Student: The site on this archaeal PhoU domain-containing protein is mostly helical and rich in acidic side chains, with some basic and greasy ones among them. How can a nanobody grip charged groups that water already solvates well?

The target is: MVSIAKMVKELIDGDLGFQDALARNYANLSSIARLIKPSIEALSNSKVSLASIISALKRLRKHYKVENLNVREVIANSKLSVITDVAKVCVERNKRTEEIVRRIVSEYREEFLQITESLSFITIIFDQKILEDIKENFRKNEILEMGKDLAAIIVQSPKDIIKTVGCALSFYSEVSRRYINMEDTISCCTDTRIIVKMKAVSRAFLALAGLIARSRRLIW

The starting nanobody is: QVQLQESGGGLVQAGGSLRLSCAASGRTSSLRAMGWFRQAPGKEREFVATIKLRSGLTYYTDSVKGRFTISRDNAKNTVYLQMNSLKPDDTAVYYCAASVDKFLARLRLENVDYWGQGTQVTVSS

Backbone model:
Amino acid sequence: MVSIAKMVKELIDGDLGFQDALARNYANLSSIARLIKPSIEALSNSKVSLASIISALKRLRKHYKVENLNVREVIANSKLSVITDVAKVCVERNKRTEEIVRRIVSEYREEFLQITESLSFITIIFDQKILEDIKENFRKNEILEMGKDLAAIIVQSPKDIIKTVGCALSFYSEVSRRYINMEDTISCCTDTRIIVKMKAVSRAFLALAGLIARSRRLIW
Amino acid sequence: QVQLQESGGGLVQAGGSLRLSCAASGRTSSLRAMGWFRQAPGKEREFVATIKLRSGLTYYTDSVKGRFTISRDNAKNTVYLQMNSLKPDDTAVYYCAASVDKFLARLRLENVDYWGQGTQVTVSS
């Protein structure tokens, strides 16, 4: 039998809102307990008292931290840039398309931003001005997705980002909670790249710039 | 099966302008890029400019960026090279070039399929 304490921990570990409320000591523990009680009872196949859930929450809250100072320092020392008029093409990966991509990249070196290969696909991201020339090289059935009128926001961070838990989450969350779709995301060493539609780039940029600015201030 | 005919060369003073034309005839529908090379006396033929015929994208050698403009009139199968702020170093025979190769961003000597006969441009100081 899994203990009530362990079931409560698993539910809270899966919910950032509850974690934040517990870590900052503004949570109404009775309210959280009422919200999770049905899930605890389903997991245990038994009735569970509200008091035992509240007691488990009390013990658990000290395991969550309000803020990671290392994350704040990495974000505070990050820099933004934007590249507009970006296009994306995703093609089936095979010997033919691999060779085509290699030759295109060699010919359009100054216009390319990113090439990503997976087991099944090659995604290429480049200056939109070459989109029509790039498309001509592939068969229609080899092209799985295309996007145009995109922009890339590039977050350049200090080296510490590589070993600092939570930095990527902070950048992606900032864009996502403004309900901006990330058309693609790419990490390369200390660079985090977020691809958005051109229509959304100013909102996404301001969101990320705001995050960096808040991280630089010592007071909130 | 493609013929290229240049025109518009001549003598001009430094700081002046010229416009070269290259008319393509024959089986022009296969062409993907056109452009210009030049050859000064005693030097190798060098790339000047390319225009991609479907997209209109242009590429220039560094020494002519900002001074030369390549353009096209697809209805006439003609490309133009507008040369402004000419310098004595621009003196050369200018050759029109064309390729059927859809991979090329910039024309290269080894990938040119058709050449014009050349037109002389002379820039006096």
């Amino acid at each position: 039998m899994v203990s009530i304490a362990k079931m409560v921990k698993e539910l809270i570990d899966g919910d950032l809102g509850f974690q934040d409320a517990l870590a900052r000591n503004y949570a109404n523990l009775s309210s959280i307990a009422r919200l999770i009680k049905p899930s605890i009872e389903a997991l245990s196949n038994s009735k569970v008292s509200l008091a035992s859930i509240i007691s488990a929450l009390k013990r658990l809250r000290k395991h969550y931290k309000v803020e990671n100072l290392n994350v704040r320092e990495v974000i505070a020392n990050s820099k933004l840039s934007v590249i507009t008029d970006v296009a994306k093409v995703c093609v089936e990966r095979n010997k033919r398309t691999e060779e085509i991509v290699r030759r295109i990249v060699s010919e359009y070196r100054e216009e390319f931003l990113q090439i990503t290969e997976s087991l099944s696909f090659i995604t290429i991201i480049f200056d939109q001005k070459i989109l029509e020339d790039i498309k001509e090289n592939f068969r229609k059935n080899e092209i799985l997705e295309m996007g145009k009128d995109l922009a890339a926001i590039i977050v350049q961070s200090p080296k510490d980002i590589i070993k600092t838990v939570g930095c990527a989450l902070s950048f992606y969350s900032e864009v996502s909670r403004r309900y901006i779709n990330m058309e693609d995301t790419i990490s390369c060493c200390t660079d985090t790249r977020i691809i958005v539609k051109m229509k959304a780039v100013s909102r996404a940029f301001l969101a990320l710039a705001g995050l960096i600015a808040r991280s630089r201030r010592l007071i909130w | 099966q493609v013929q290229l005919q240049e025109s518009g060369g001549g003598l001009v003073q430094a700081g002046g302008s010229l416009r070269l034309s290259c008319a393509a005839s024959g089986r022009t529908s296969s062409l993907r890029a056109m452009g210009w090379f030049r050859q000064a006396p005693g030097k190798e033929r060098e790339f000047v400019a390319t225009i991609k015929l479907r997209s209109g994208l242009t590429y220039y050698t560094d020494s002519v960026k900002g001074r030369f403009t390549i353009s096209r009139d697809n209805a006439k199968n003609t490309v133009y090279l507008q040369m402004n702020s000419l310098k004595p170093d621009d003196t050369a025979v200018y050759y029109c070039a064309a390729s059927v190769d859809k991979f090329l961003a910039r024309l290269r000597l080894e990938n040119v399929d058709y050449w014009g006969q050349g037109t002389q441009v002379t820039v006096s100081s």

Tutor: It has to replace that water with well-placed partners. All structures and outcomes here are computed, with nothing measured in a lab. Each step is compared with the incumbent, the best design so far, and numbering is sequential rather than by an antibody scheme.

Student: Take F103Y+R108Y in CDR3. F103 rests against target I100, R103, I104 and N137, and R108 forms a salt bridge with target E107.

Tutor: This is expected to be a far weaker binder, with no reliable placement on the target. The lost charge or a poorly accommodated hydroxyl could be responsible.

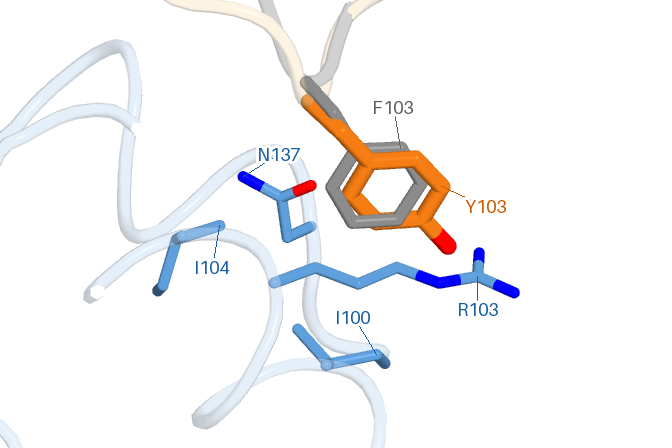
F103Y is shown with the old side chain gray, the new one orange, and target I100, R103, I104 and N137 blue. Each close-up shows one of several predicted models, with close polar atoms joined by dashes; some don't hold up in repeat predictions, and the text doesn't count them.

Student: What about A105K in CDR3? The alanine touches target E107 and Y108, and its backbone hydrogen-bonds to E107.

Tutor: A stronger binder is expected, and it becomes the incumbent. Lysine keeps those contacts and adds salt bridges to target E110 and E111, which probably explains the gain.

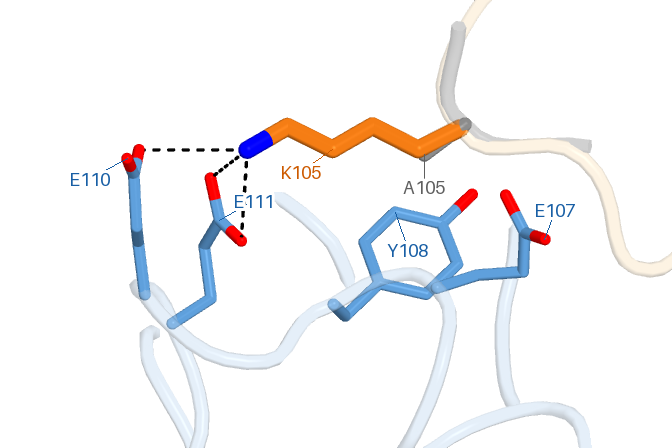
A105K is shown with target E107, Y108, E110 and E111.

Student: And K102T+F103H? In CDR3, K102 leans on target E136, while F103 still meets target I100, R103, I104 and N137.

Tutor: The pair is expected to make a stronger binder and is carried forward. T102 touches target E136, H103 touches target R103, and both make backbone hydrogen bonds with target N137, to which threonine adds another bond. Polar pairing may suit this spot better than a large greasy ring.

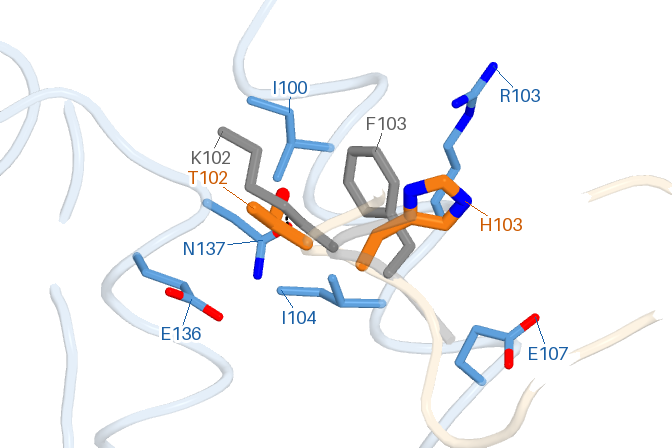
K102T+F103H appears beside target I100, R103, I104, E136 and N137.

Student: Suppose T102K restores the lysine, replacing the threonine that contacts target E136 and N137?

Tutor: Predicted binding is about the same, so T102 stays. Lysine only grazes the target, and binder L104 loses a backbone bond to target Y108, while H103 reaches target I100 and bonds differently to N137. This suggests F103H supplied most of the previous gain.

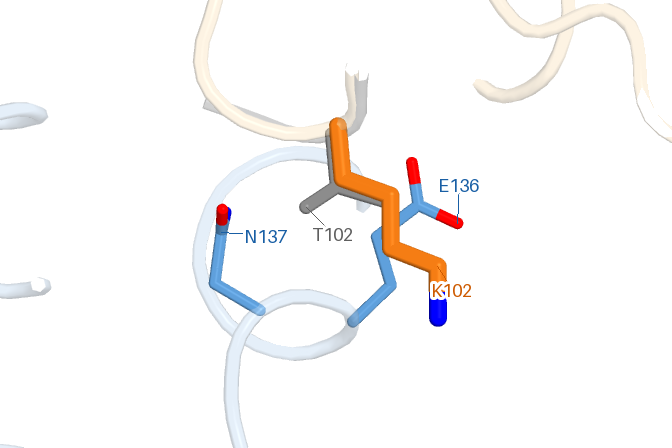
T102K is drawn with target E136 and N137.

Student: How does Y59K fare? This CDR2 tyrosine just brushes target Y108 and I130.

Tutor: It is expected to be a much weaker binder, with no dependable docked arrangement. Such light contacts don't explain that; perhaps tyrosine supports the binder's loops.

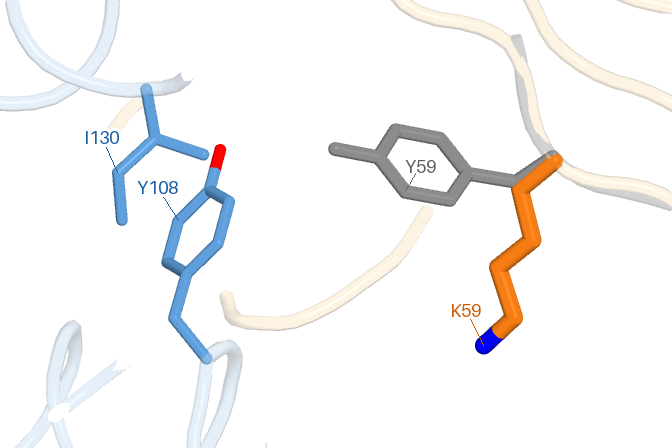
Y59K is overlaid on the earlier pose near target Y108 and I130.

Student: Also in CDR2, R54 forms a salt bridge with target E136, and S55 hydrogen-bonds to target D133. What does R54K+S55Y do?

Tutor: The prediction is a far weaker binder whose position is uncertain. Tyrosine may crowd the helix, or lysine may miss arginine's geometry.

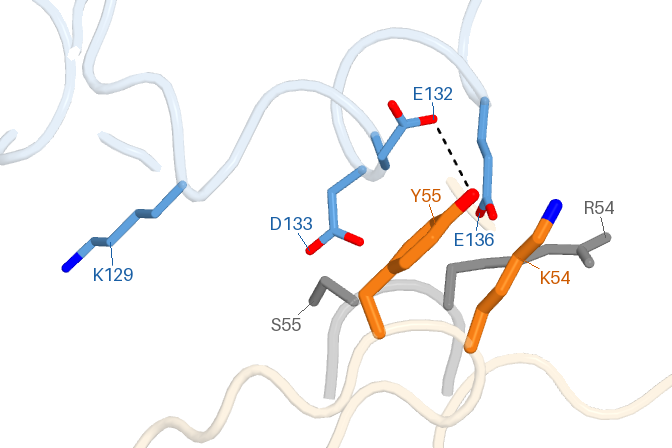
R54K+S55Y is shown with target K129, E132, D133 and E136.

Student: Consider R32S+H103A. R32 in CDR1 pairs its charge with target E136; H103 touches target R103 and has a backbone bond to N137.

Tutor: This is expected to be a stronger binder and takes over as incumbent. S32 hydrogen-bonds to target E136, and A103 keeps histidine's contacts. Binder D101 gains a salt bridge with target R103, and binder S55 a backbone bond with target D133. Smaller side chains may let the loops settle closer, though neither mutation can take sole credit.

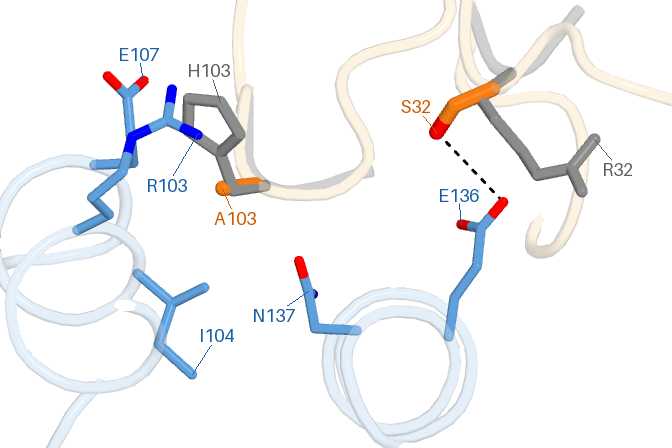
R32S+H103A appears with target R103, I104, E136 and N137.

Student: What of S32R+K105G? S32 bonds to target E136, while K105 lies against target E107 and Y108 and bridges to E111.

Tutor: Expect a weaker binder, so the incumbent holds. R32 regains its salt bridge, but glycine keeps only the backbone bond to target E107, and binder S55, L57 and T102 lose contacts. Removing lysine plausibly hurts, although arginine's bulk may contribute.

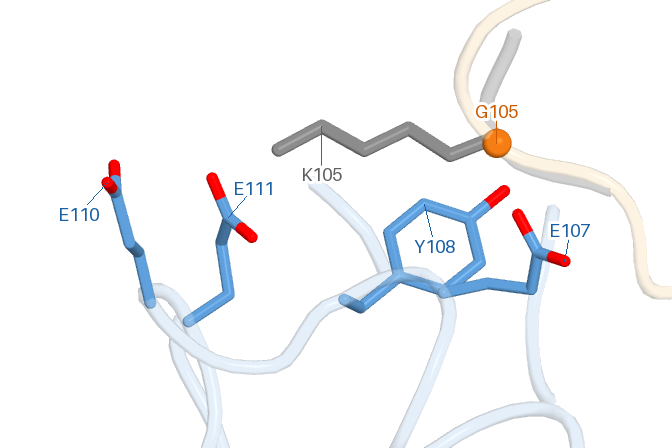
K105G is drawn beside target E107, Y108, E110 and E111.

Student: And T102D+L104M? T102 contacts target E136 and N137, and L104 makes a backbone bond with target Y108.

Tutor: That variant is expected to be a much weaker binder, and no trustworthy complex emerges. Aspartate may be repelled by target E136, but methionine's effect isn't separated.

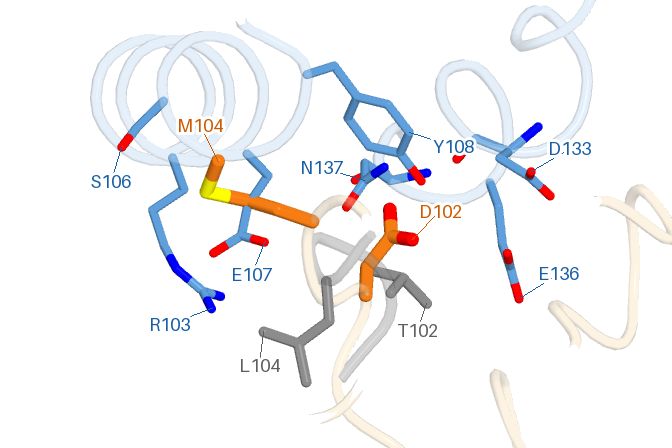
T102D+L104M is overlaid on the earlier pose near target E107, Y108, E136 and N137.

Student: How about S55I+R106S? S55 hydrogen-bonds to target D133, and R106 in CDR3 now only skims target E107.

Tutor: A far weaker binder is predicted. Isoleucine sits against target E132 and D133 without those bonds, S106 has no lasting contact, and binder S32, K52 and L57 lose interactions. A greasy group against carboxylates is a likely cost, as is losing positive charge.

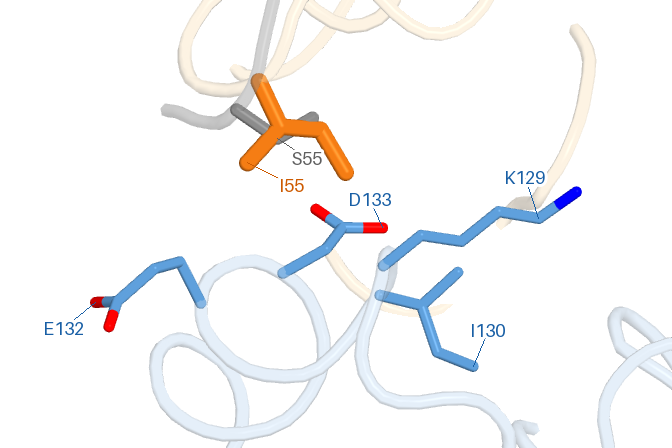
S55I is shown with target K129, I130, E132 and D133.

Student: In K52V+L104V, CDR2's K52 starts against target D133, and L104 has its backbone bond to target Y108. What happens?

Tutor: The result is expected to be a far weaker binder, lacking a well-defined position. Losing lysine near an acid may matter, or valine may distort either loop.

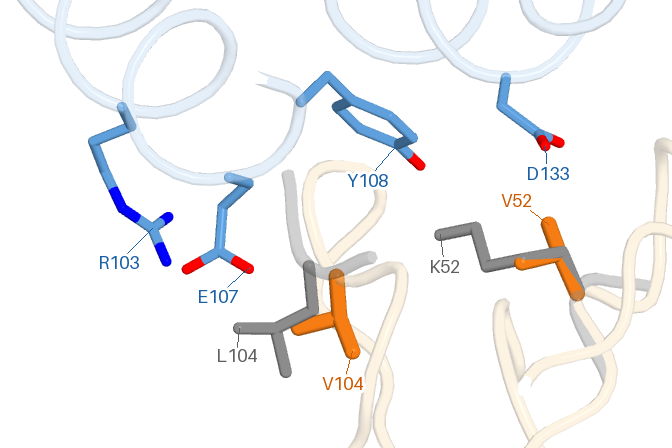
K52V+L104V is overlaid on the earlier pose near target R103, E107, Y108 and D133.

Student: L57 in CDR2 nestles against target K129 and I130. What does L57F give?

Tutor: A much weaker binder, by prediction. The ring touches the same residues, but backbone bonds from binder S55 to target D133 and binder L104 to target Y108 disappear. Its bulk probably shifts the binder.

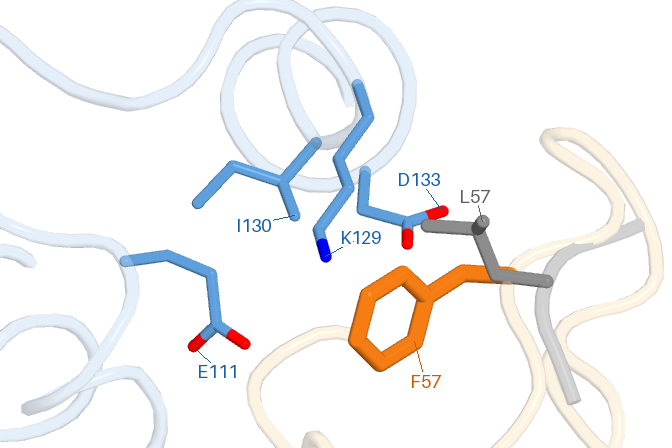
L57F appears with target E111, K129, I130 and D133.

Student: And R54F+R108Y? R54 now rests on target E136, and R108 still bridges to target E107.

Tutor: This is expected to be a far weaker binder, with no convincing placement. Both mutations remove positive charge beside acids, a plausible cause, but neither is tried alone.

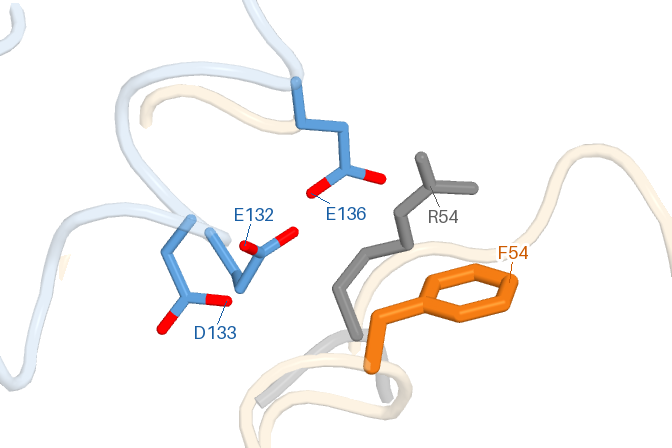
R54F is overlaid on the earlier pose near target E132, D133 and E136.

Student: What about S32A, where serine hydrogen-bonds to target E136?

Tutor: Expected binding is essentially unchanged, and S32 stays. Alanine hardly reaches that glutamate, so the bond seems dispensable.

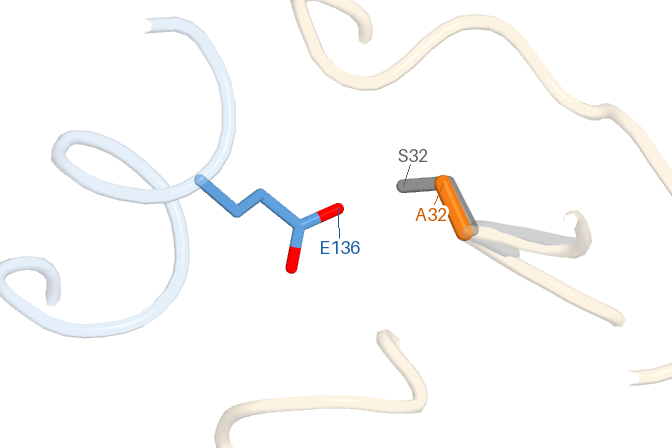
S32A is drawn with target E136.

Student: Take T102Y+L104I. T102 touches target E136 and bonds to N137; L104 bonds to target Y108.

Tutor: A comparable binder is expected, leaving the incumbent in place. Both backbone bonds and the packing against target E136 survive, though binder S32 loses its hydrogen bond. The backbone may matter more here than side-chain size.

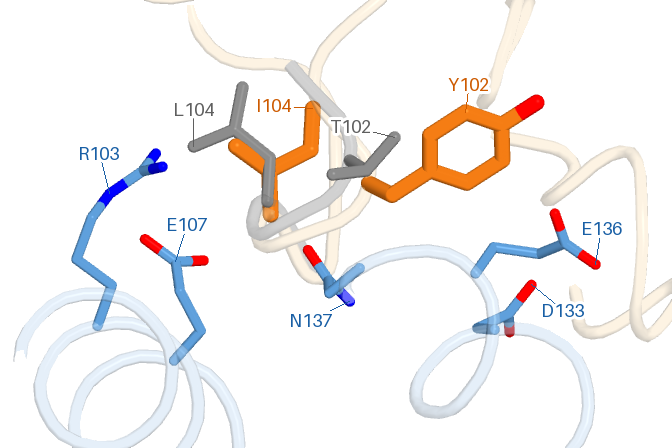
T102Y+L104I appears with target R103, E107, E136 and N137.

Student: From those same contacts, what does T102S+L104T do?

Tutor: It is expected to bind about equally well, so neither mutation is kept. Serine preserves threonine's contacts, while T104 loses the backbone bond and only brushes target R103, E107 and Y108. That bond appears inessential.

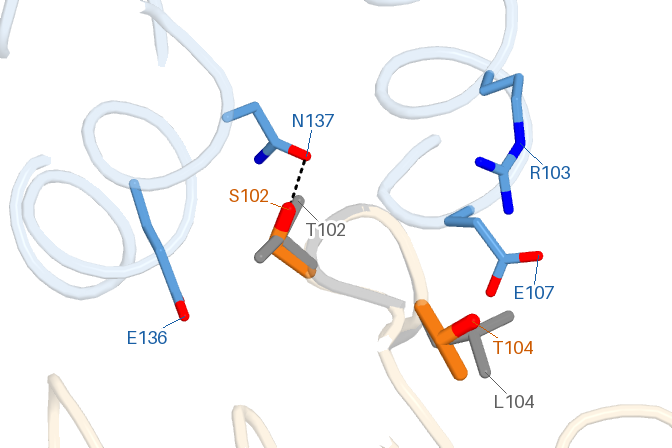
T102S+L104T is shown with target R103, E107, E136 and N137.

Student: Which design comes out best?

Tutor: The one carrying R32S+K102T+F103A+A105K. It is expected to be a far stronger binder than the start, with a confidently modelled interface.

Its sequence is: QVQLQESGGGLVQAGGSLRLSCAASGRTSSLSAMGWFRQAPGKEREFVATIKLRSGLTYYTDSVKGRFTISRDNAKNTVYLQMNSLKPDDTAVYYCAASVDTALKRLRLENVDYWGQGTQVTVSS

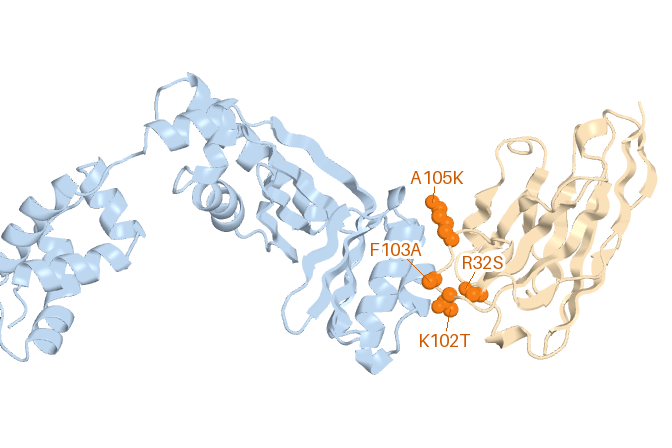
The whole complex shows the target pale blue, the binder pale orange, and side chains changed from the start as orange spheres.

Student: So what does this target want?

Tutor: The predictions favor positive side chains placed by its acids, most clearly binder K105 near target E111. Binder K52, R54 and R108 also look worth keeping, though that evidence comes from paired mutations. Binder D101 complements target R103.

On the binder, they also favor small residues at 32 and 103, serine at 55 to bond with target D133, leucine at 57 against target K129 and I130, and tyrosine at 59. Binder positions 102 and 104 tolerate several side chains. Avoid a ring at 57, lysine at 59 and, more tentatively, bulk at 55 or an acid at 102.